How can a small helical binder grip a surface that mixes hydrophobic side chains with charged ones? This site on glycine cleavage system H protein sets valines and a phenylalanine among several acidic residues and a lysine. Covering nonpolar atoms is generally favorable, but polar groups covered along with them need partners to replace the water they lose.

Target sequence: MKVPADLKYSKEHEWVKVDGNRAIVGITDFAQESLGDIVFVELPSVGDTVEVDDTFGVVESVKTASDLYVPVSGEVVEVNNEVIDSPELVNQDPYGKGWMMVVEMSDPSQLDNLMSAEEYKAMVEEGN

Starting minibinder, 72 residues: HPPRPAGWLSREERVAKHSAGILRAIGRAETVEEVEEIQSDLQERMENHPEERAALLKLDPDFERAIEERRQ

A model of the two together, with the target as the first chain:
Amino acid sequence: MKVPADLKYSKEHEWVKVDGNRAIVGITDFAQESLGDIVFVELPSVGDTVEVDDTFGVVESVKTASDLYVPVSGEVVEVNNEVIDSPELVNQDPYGKGWMMVVEMSDPSQLDNLMSAEEYKAMVEEGN
Amino acid sequence: HPPRPAGWLSREERVAKHSAGILRAIGRAETVEEVEEIQSDLQERMENHPEERAALLKLDPDFERAIEERRQ
Repeated sequence: MKVPADLKYSKEHEWVKVDGNRAIVGITDFAQESLGDIVFVELPSVGDTVEVDDTFGVVESVKTASDLYVPVSGEVVEVNNEVIDSPELVNQDPYGKGWMMVVEMSDPSQLDNLMSAEEYKAMVEEGN
Repeated sequence: HPPRPAGWLSREERVAKHSAGILRAIGRAETVEEVEEIQSDLQERMENHPEERAALLKLDPDFERAIEERRQ
């Protein structure tokens, strides 16, 4: 199970990479492995406002569908159209080409509510 | 749960995209075992989403063909 040390993590298995006032968002290696073959991704539009505790999209695998939950509030400034066209990128490269959206954060203090890589790994291992 | 934003796909559109995605996954599978794993995952989906069963069963010929092709 790959959990990069430089990212922050939500309890709903989204990862966040901070780049200045922007947050790059995707789902973890654990999440993509748990879902199986991903066949469909629905993402917001550039310009949408997203808020913590709301959904921002859907990921569907062959066996199940899962809502995507906003890890930090803000404005969507980028959406990864490659993942919409080729959802298997989420399986193949969840922390790279499988990124989903970029959010211009309205409240960067919300990052303090996210887990470190060690905390996230402990949570996932405890659930086994 | 908050309502989904305007412009998101209808249930029918989501089912159609899901089915198309399954066909792409079948196409990427290299072995009979990989096709059968997809089939098993789809069976789990139908058990949990019985309303989708009729649409998903239309994929049976695609699974049969994919397995036959990889046995050769």

All structures and binding effects here come from computation, and only experiments could confirm them. Each candidate adds mutations to the template, the best binder so far, and is compared with it.

## Candidate 1

What does L9A+I38Y do? The binder's loop residue Leu9 rests on target Phe40 and makes a backbone hydrogen bond to target Glu42. Ile38, in binder helix 2, touches target Val62.

Prediction: Predicted affinity is far lower, and the starting design remains the template. No reliable complex emerges. Alanine may remove useful packing or tyrosine may crowd the interface, but their effects cannot be separated.

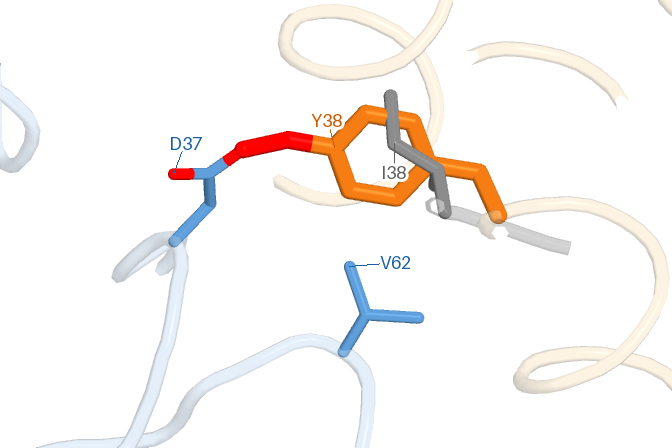
I38Y, with the old side chain gray, the new one orange, and target Asp37 and Val62 blue. These views use one predicted model apiece and draw its polar contacts as dashes; the description keeps to bonds found in a majority of the models.

## Candidate 2

How does W8F+K17R fare? Trp8, in the binder's loop, lies against target Glu42, Phe56 and Gly57, while Lys17 in helix 1 touches target Phe40.

Prediction: The candidate is predicted to bind about equally well and is not kept. Phe8 retains only the Glu42 contact, and Arg17 still meets Phe40. The larger ring's extra reach seems to add little.

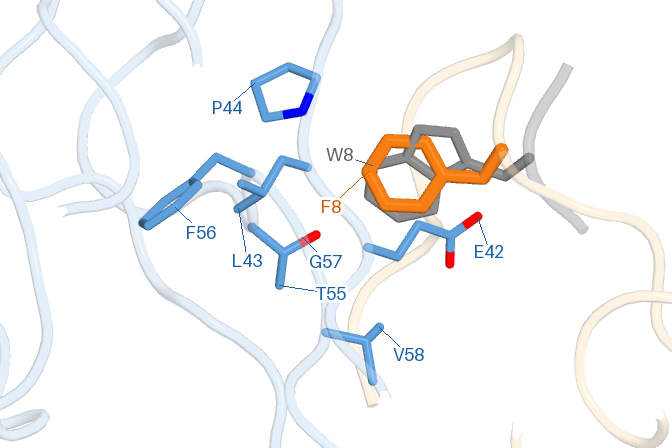
W8F near target Glu42, Phe56 and Gly57.

## Candidate 3

What follows from R45W? Arg45, in binder helix 2, forms a salt bridge with target Glu60 and leans on target Lys63.

Prediction: This mutation is predicted to boost binding greatly, and it enters the template. Trp45 spreads over target Lys63, Thr64 and Ala65. Elsewhere, binder Ala25 reaches target Asp37, while binder Trp8 loses its packing. The broad indole ring probably buries enough surface to outweigh the lost salt bridge.

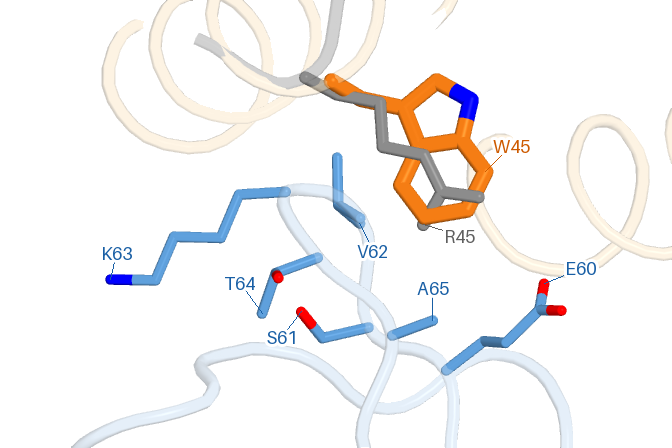
R45W beside the target stretch from Glu60 to Ala65.

## Candidate 4

What happens with K17R+E44I? Binder Lys17 sits against target Phe40, and Glu44 in helix 2 against target Lys63.

Prediction: Predicted affinity is higher, so both mutations carry forward. Arg17 keeps Phe40 and adds a salt bridge to target Glu60, while Ile44 stays on Lys63. Binder Leu9 and His18 lose some contacts. The gain could reflect the new charge pair, isoleucine's fit against the hydrocarbon part of lysine, or both.

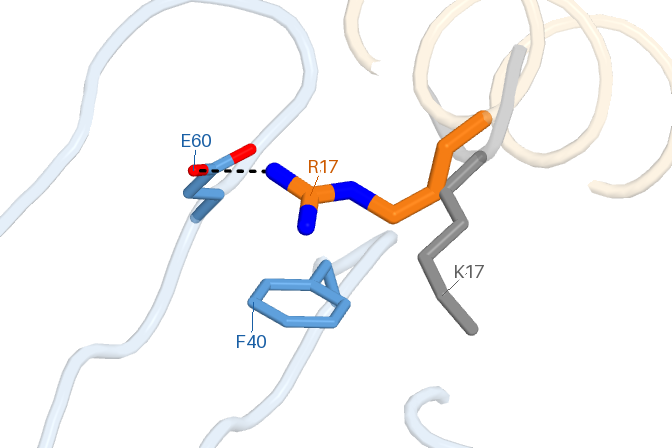
K17R with target Phe40 and Glu60.

## Candidate 5

How does R14V+H18K affect binding? In binder helix 1, Arg14 pairs with target Glu60, and His18 touches target Val62 and hydrogen bonds to its backbone.

Prediction: This candidate is predicted to bind better and becomes the template. Val14 settles on target Phe40. Lys18 takes over the Glu60 salt bridge, which binder Arg17 also gives up. It lies against target Val39 and Val62 and hydrogen bonds to the target backbone at Ser61 and Val62. A nonpolar stem with a charged tip plausibly suits this mixed patch, though Val14 may share the credit.

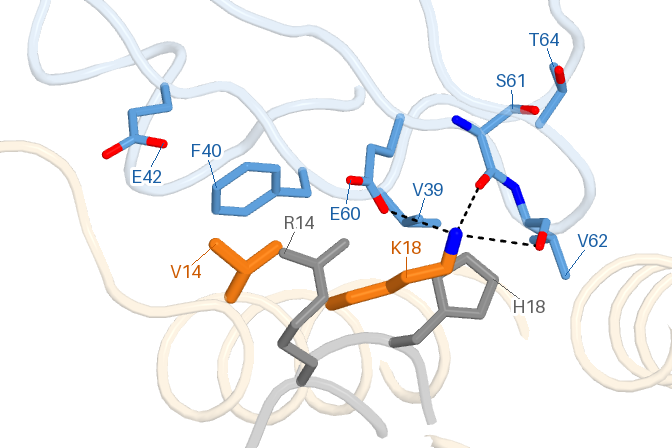
R14V+H18K among target Val39, Phe40, Glu60, Ser61 and Val62.

## Candidate 6

What is the effect of R24N? Arg24, in binder helix 1, hydrogen bonds to target Ser86 and forms a salt bridge with target Glu88.

Prediction: Predicted affinity is essentially unchanged, and the template stands. Asn24 has no lasting target contact. The arginine's interactions may be worth little because water competes for the same groups.

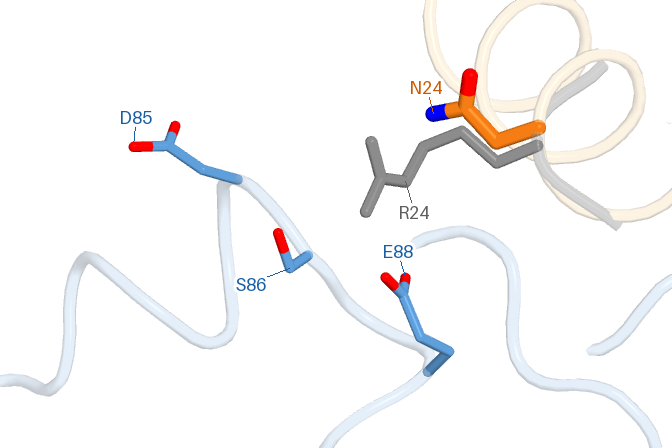
R24N near target Asp85, Ser86 and Glu88.

## Candidate 7

What does I22A change? Ile22, in binder helix 1, rests against target Val39.

Prediction: It is predicted to diminish binding sharply, so Ile22 stays. The binder can no longer be placed reliably. Isoleucine's bulk may fill the interface or support the binder's own helices in a way that a methyl group cannot.

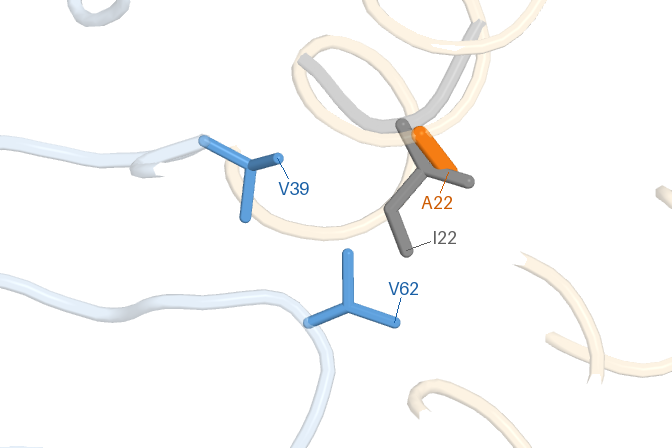
I22A, laid onto the template's pose, with target Val39 and Val62.

## Candidate 8

How does W45L compare? Binder Trp45 now covers target Glu60, Lys63, Thr64 and Ala65.

Prediction: The candidate is predicted to bind far worse and is dropped. Its position on the target is uncertain. Since leucine is also hydrophobic, tryptophan's advantage probably lies in its size and flat shape.

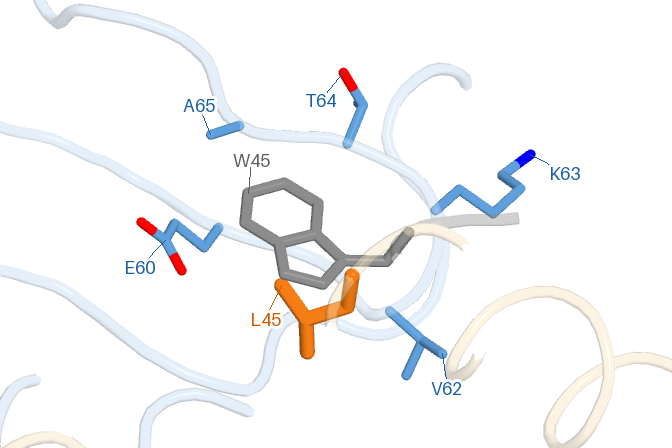
W45L with target Glu60, Lys63, Thr64 and Ala65.

## Candidate 9

What comes of D41E? Asp41, in binder helix 2, contacts target Val62 and Lys63.

Prediction: Predicted affinity holds steady, and the template keeps Asp41. The longer Glu41 retains both contacts and adds a salt bridge to Lys63, but binder Ile44 loses touch with that lysine. The gain and loss may cancel.

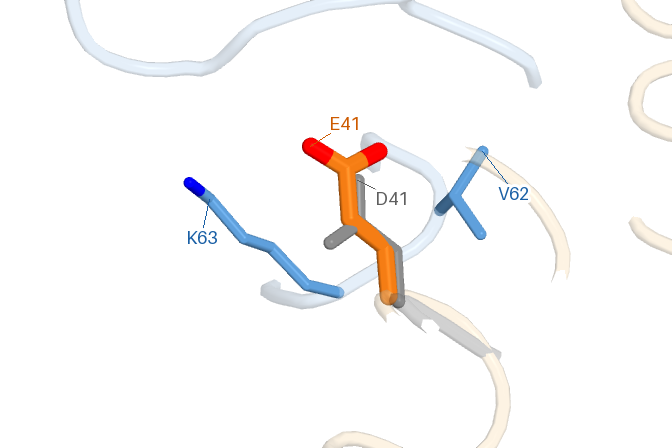
D41E beside target Val62 and Lys63.

## Candidate 10

What does R11K+K18R do? Both residues, in binder helix 1, pair with target Glu60. Lys18 also engages target Val39, Ser61 and Val62.

Prediction: Predicted affinity is much lower, and neither mutation is kept. Lys11 finds no steady partner, and Arg18 holds only the salt bridge. Binder Leu9 also loses its backbone hydrogen bond. Both mutations preserve charge, which suggests that side-chain geometry matters at one or both positions.

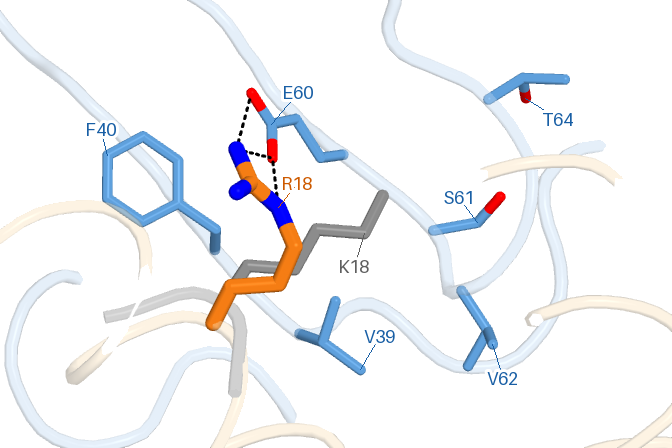
K18R among target Val39, Glu60, Ser61 and Val62.

## Candidate 11

How does L9F+R28Q fare? Binder Leu9 contacts target Phe40 and Glu42, while Arg28 in helix 1 lies along target Glu88 and forms a salt bridge with it.

Prediction: The pair is predicted to diminish binding greatly and is set aside. Phe9 keeps leucine's contacts, whereas Gln28 offers Glu88 just a hydrogen bond. Binder Arg4 loses target Glu42, and binder Lys18 loses target Val39. Either the missing charge or a shift caused by the bulkier ring could be responsible.

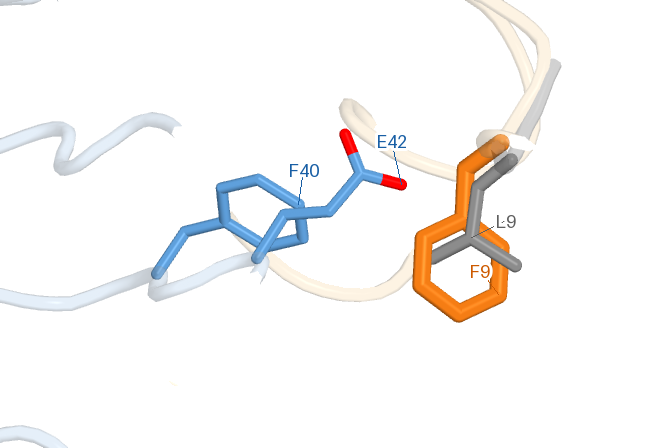
L9F with target Phe40 and Glu42.

## Candidate 12

What happens with R11A+V14L? Binder Arg11 pairs with target Glu60, and binder Val14 sits on target Phe40.

Prediction: This candidate is predicted to bind worse, leaving the template in place. Ala11 makes no stable contact, and Leu14 only grazes Phe40, which binder Leu9 also leaves. Binder Arg4 switches from target Glu42 to Glu60. Losing Arg11, loosening the packing around Phe40, or both may explain the decline.

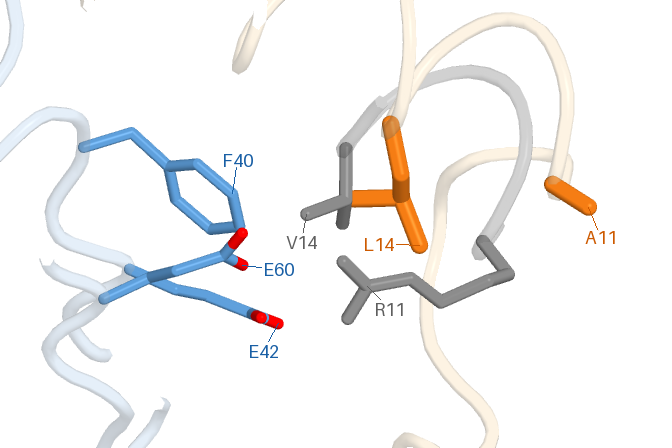
R11A+V14L near target Phe40, Glu42 and Glu60.

## Candidate 13

What does K18R do alone? Binder Lys18 touches target Val39 and Val62, pairs with Glu60, and hydrogen bonds to the Ser61 and Val62 backbone.

Prediction: Predicted affinity is far lower, so Lys18 remains. Arg18 keeps Val39, Glu60 and Ser61 but loses both interactions with Val62, and binder Leu9 parts from target Glu42. The wide guanidinium group apparently fits poorly where lysine's compact tip sits. This mutation could by itself account for candidate 10.

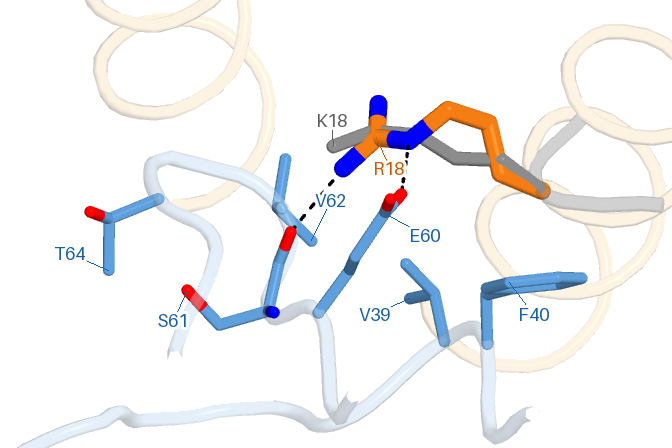
K18R with target Val39, Glu60, Ser61 and Val62.

## Candidate 14

How does R24Q compare? Binder Arg24 makes polar contacts with target Ser86 and Glu88.

Prediction: The candidate is predicted to bind much like the template and is not adopted. Gln24 merely brushes target Asp85 and Glu88. As with asparagine, the result suggests that this salt bridge is dispensable.

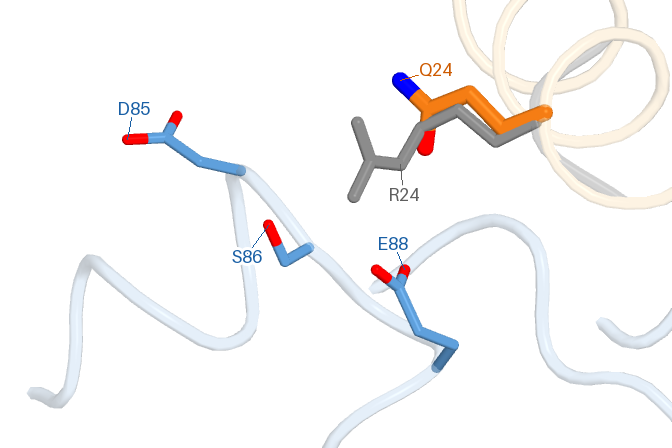
R24Q beside target Asp85, Ser86 and Glu88.

## Candidate 15

What follows from R11Y? Binder Arg11 forms a salt bridge with target Glu60.

Prediction: The mutation is predicted to diminish binding, and Arg11 stays. Tyr11 has no persistent contact with the target, and other contacts are unchanged, so the lost charge pair is the likely cause.

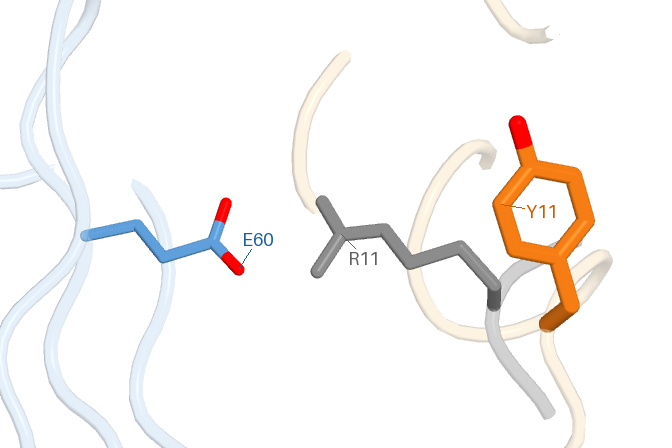
R11Y with target Glu60.

## Candidate 16

What is the effect of R4H+I38L? Arg4, in the binder's loop, pairs with target Glu42, and binder Ile38 touches target Val62.

Prediction: Predicted affinity is about the same, and the template is retained. His4 lacks a steady partner, while Leu38 leans on target Asp37 instead of Val62. The loop's salt bridge appears optional, and position 38 seems to accept a similarly sized aliphatic residue.

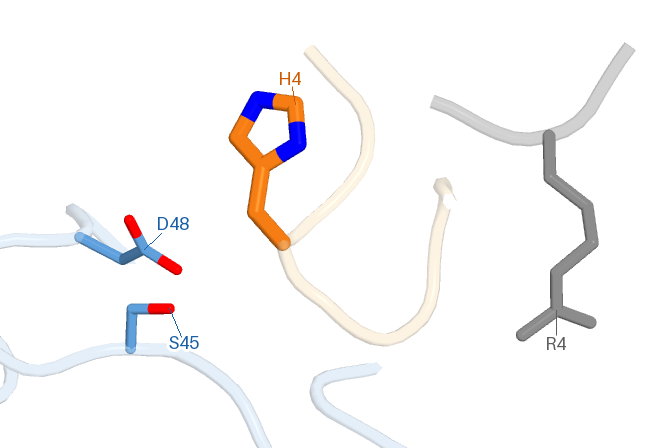
R4H, with the old binder laid onto the new pose, near target Ser45 and Asp48.

## Candidate 17

What comes of K18G+L42N? Binder Lys18 engages target Val39 and Glu60 through Val62, and Leu42 in binder helix 2 also touches Val62.

Prediction: The candidate is predicted to bind much worse and is discarded. It yields no dependable bound structure. Glycine removes the side chain and can destabilize a helix, while asparagine makes a hydrophobic contact polar. Either could contribute.

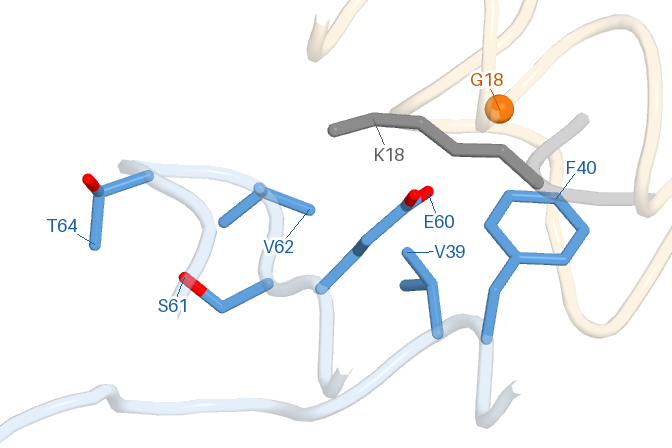
K18G near target Val39, Glu60, Ser61 and Val62.

## Candidate 18

How does R4K+R24K fare? Binder Arg4 pairs with target Glu42, and binder Arg24 contacts target Ser86 and Glu88.

Prediction: There is no clear change in predicted affinity, and neither mutation carries forward. Lys4 loses its salt bridge. Lys24 keeps the one to Glu88 and hydrogen bonds to the backbone of target Asp85. Neither position seems to require arginine.

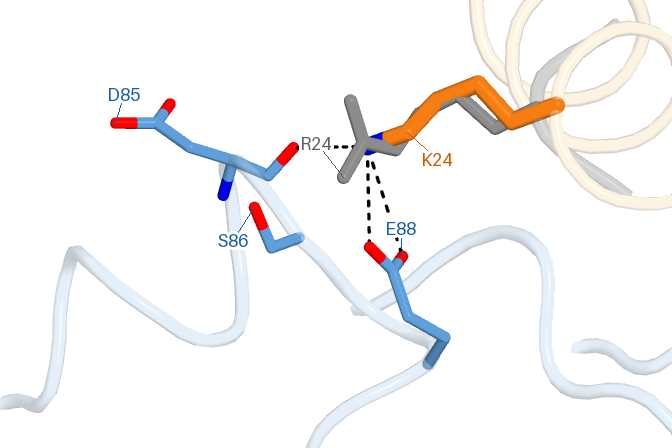
R24K with target Asp85, Ser86 and Glu88.

## Candidate 19

What does W8F+R24K do? Binder Trp8 lies against target Glu42, Leu43, Phe56 and Gly57, while binder Arg24 reaches target Ser86 and Glu88.

Prediction: This candidate is predicted to bind about as well, and the template stands. Phe8 only skims Glu42, and Lys24 again engages target Asp85 and Glu88. Despite its broad contact, Trp8 apparently contributes little beyond what phenylalanine does.

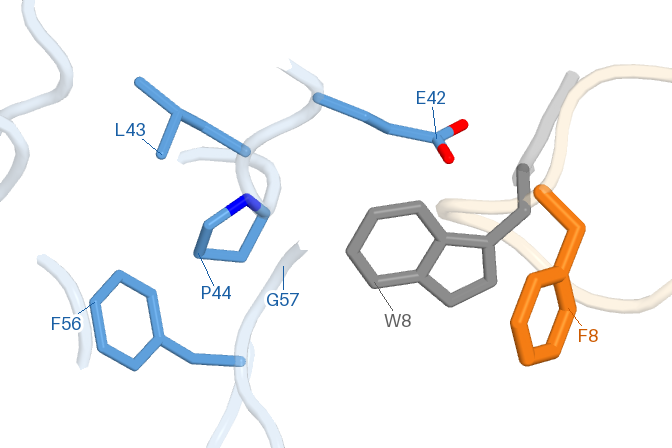
W8F near target Glu42, Leu43, Phe56 and Gly57.

## Which design comes out best?

Candidate 5, which carries R14V+K17R+H18K+E44I+R45W, is the best overall. Its predicted affinity is far higher than the starting design's, and its interface is modelled with confidence.

Final sequence: HPPRPAGWLSREEVVARKSAGILRAIGRAETVEEVEEIQSDLQIWMENHPEERAALLKLDPDFERAIEERRQ

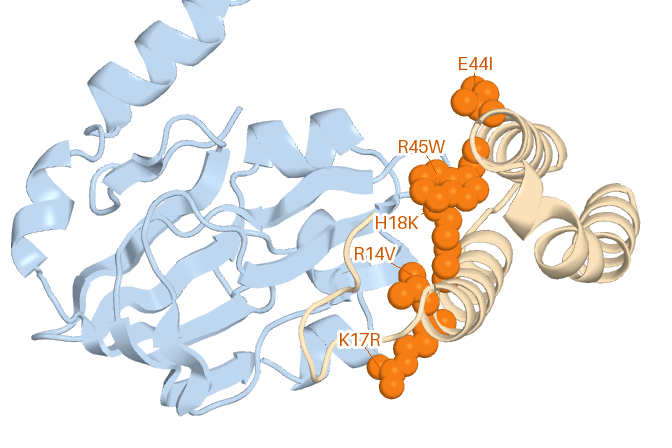
The whole final complex, with the target pale blue, the binder pale orange, and side chains that differ from the start as orange spheres.

## What does this target want from a binder?

The predictions favor a close fit around target Val39, Phe40 and the stretch from Glu60 to Ala65. Single mutations support a broad tryptophan ring at binder position 45, a bulky hydrophobic isoleucine at 22, and a lysine at 18 that combines packing, a salt bridge and hydrogen bonds to the target backbone. They also favor binder Arg11 opposite target Glu60.

Support for the binder's aliphatic Leu9, Val14, Ile38, Leu42 and Ile44, and its positive Arg17 and Arg28, is less direct because it comes from paired mutations. Binder positions 4, 8, 24 and 41 tolerate the replacements tried, so a visible contact is not necessarily an important one.

The predictions argue against shrinking Ile22 or Trp45, removing the charge of Arg11, or treating arginine as interchangeable with Lys18.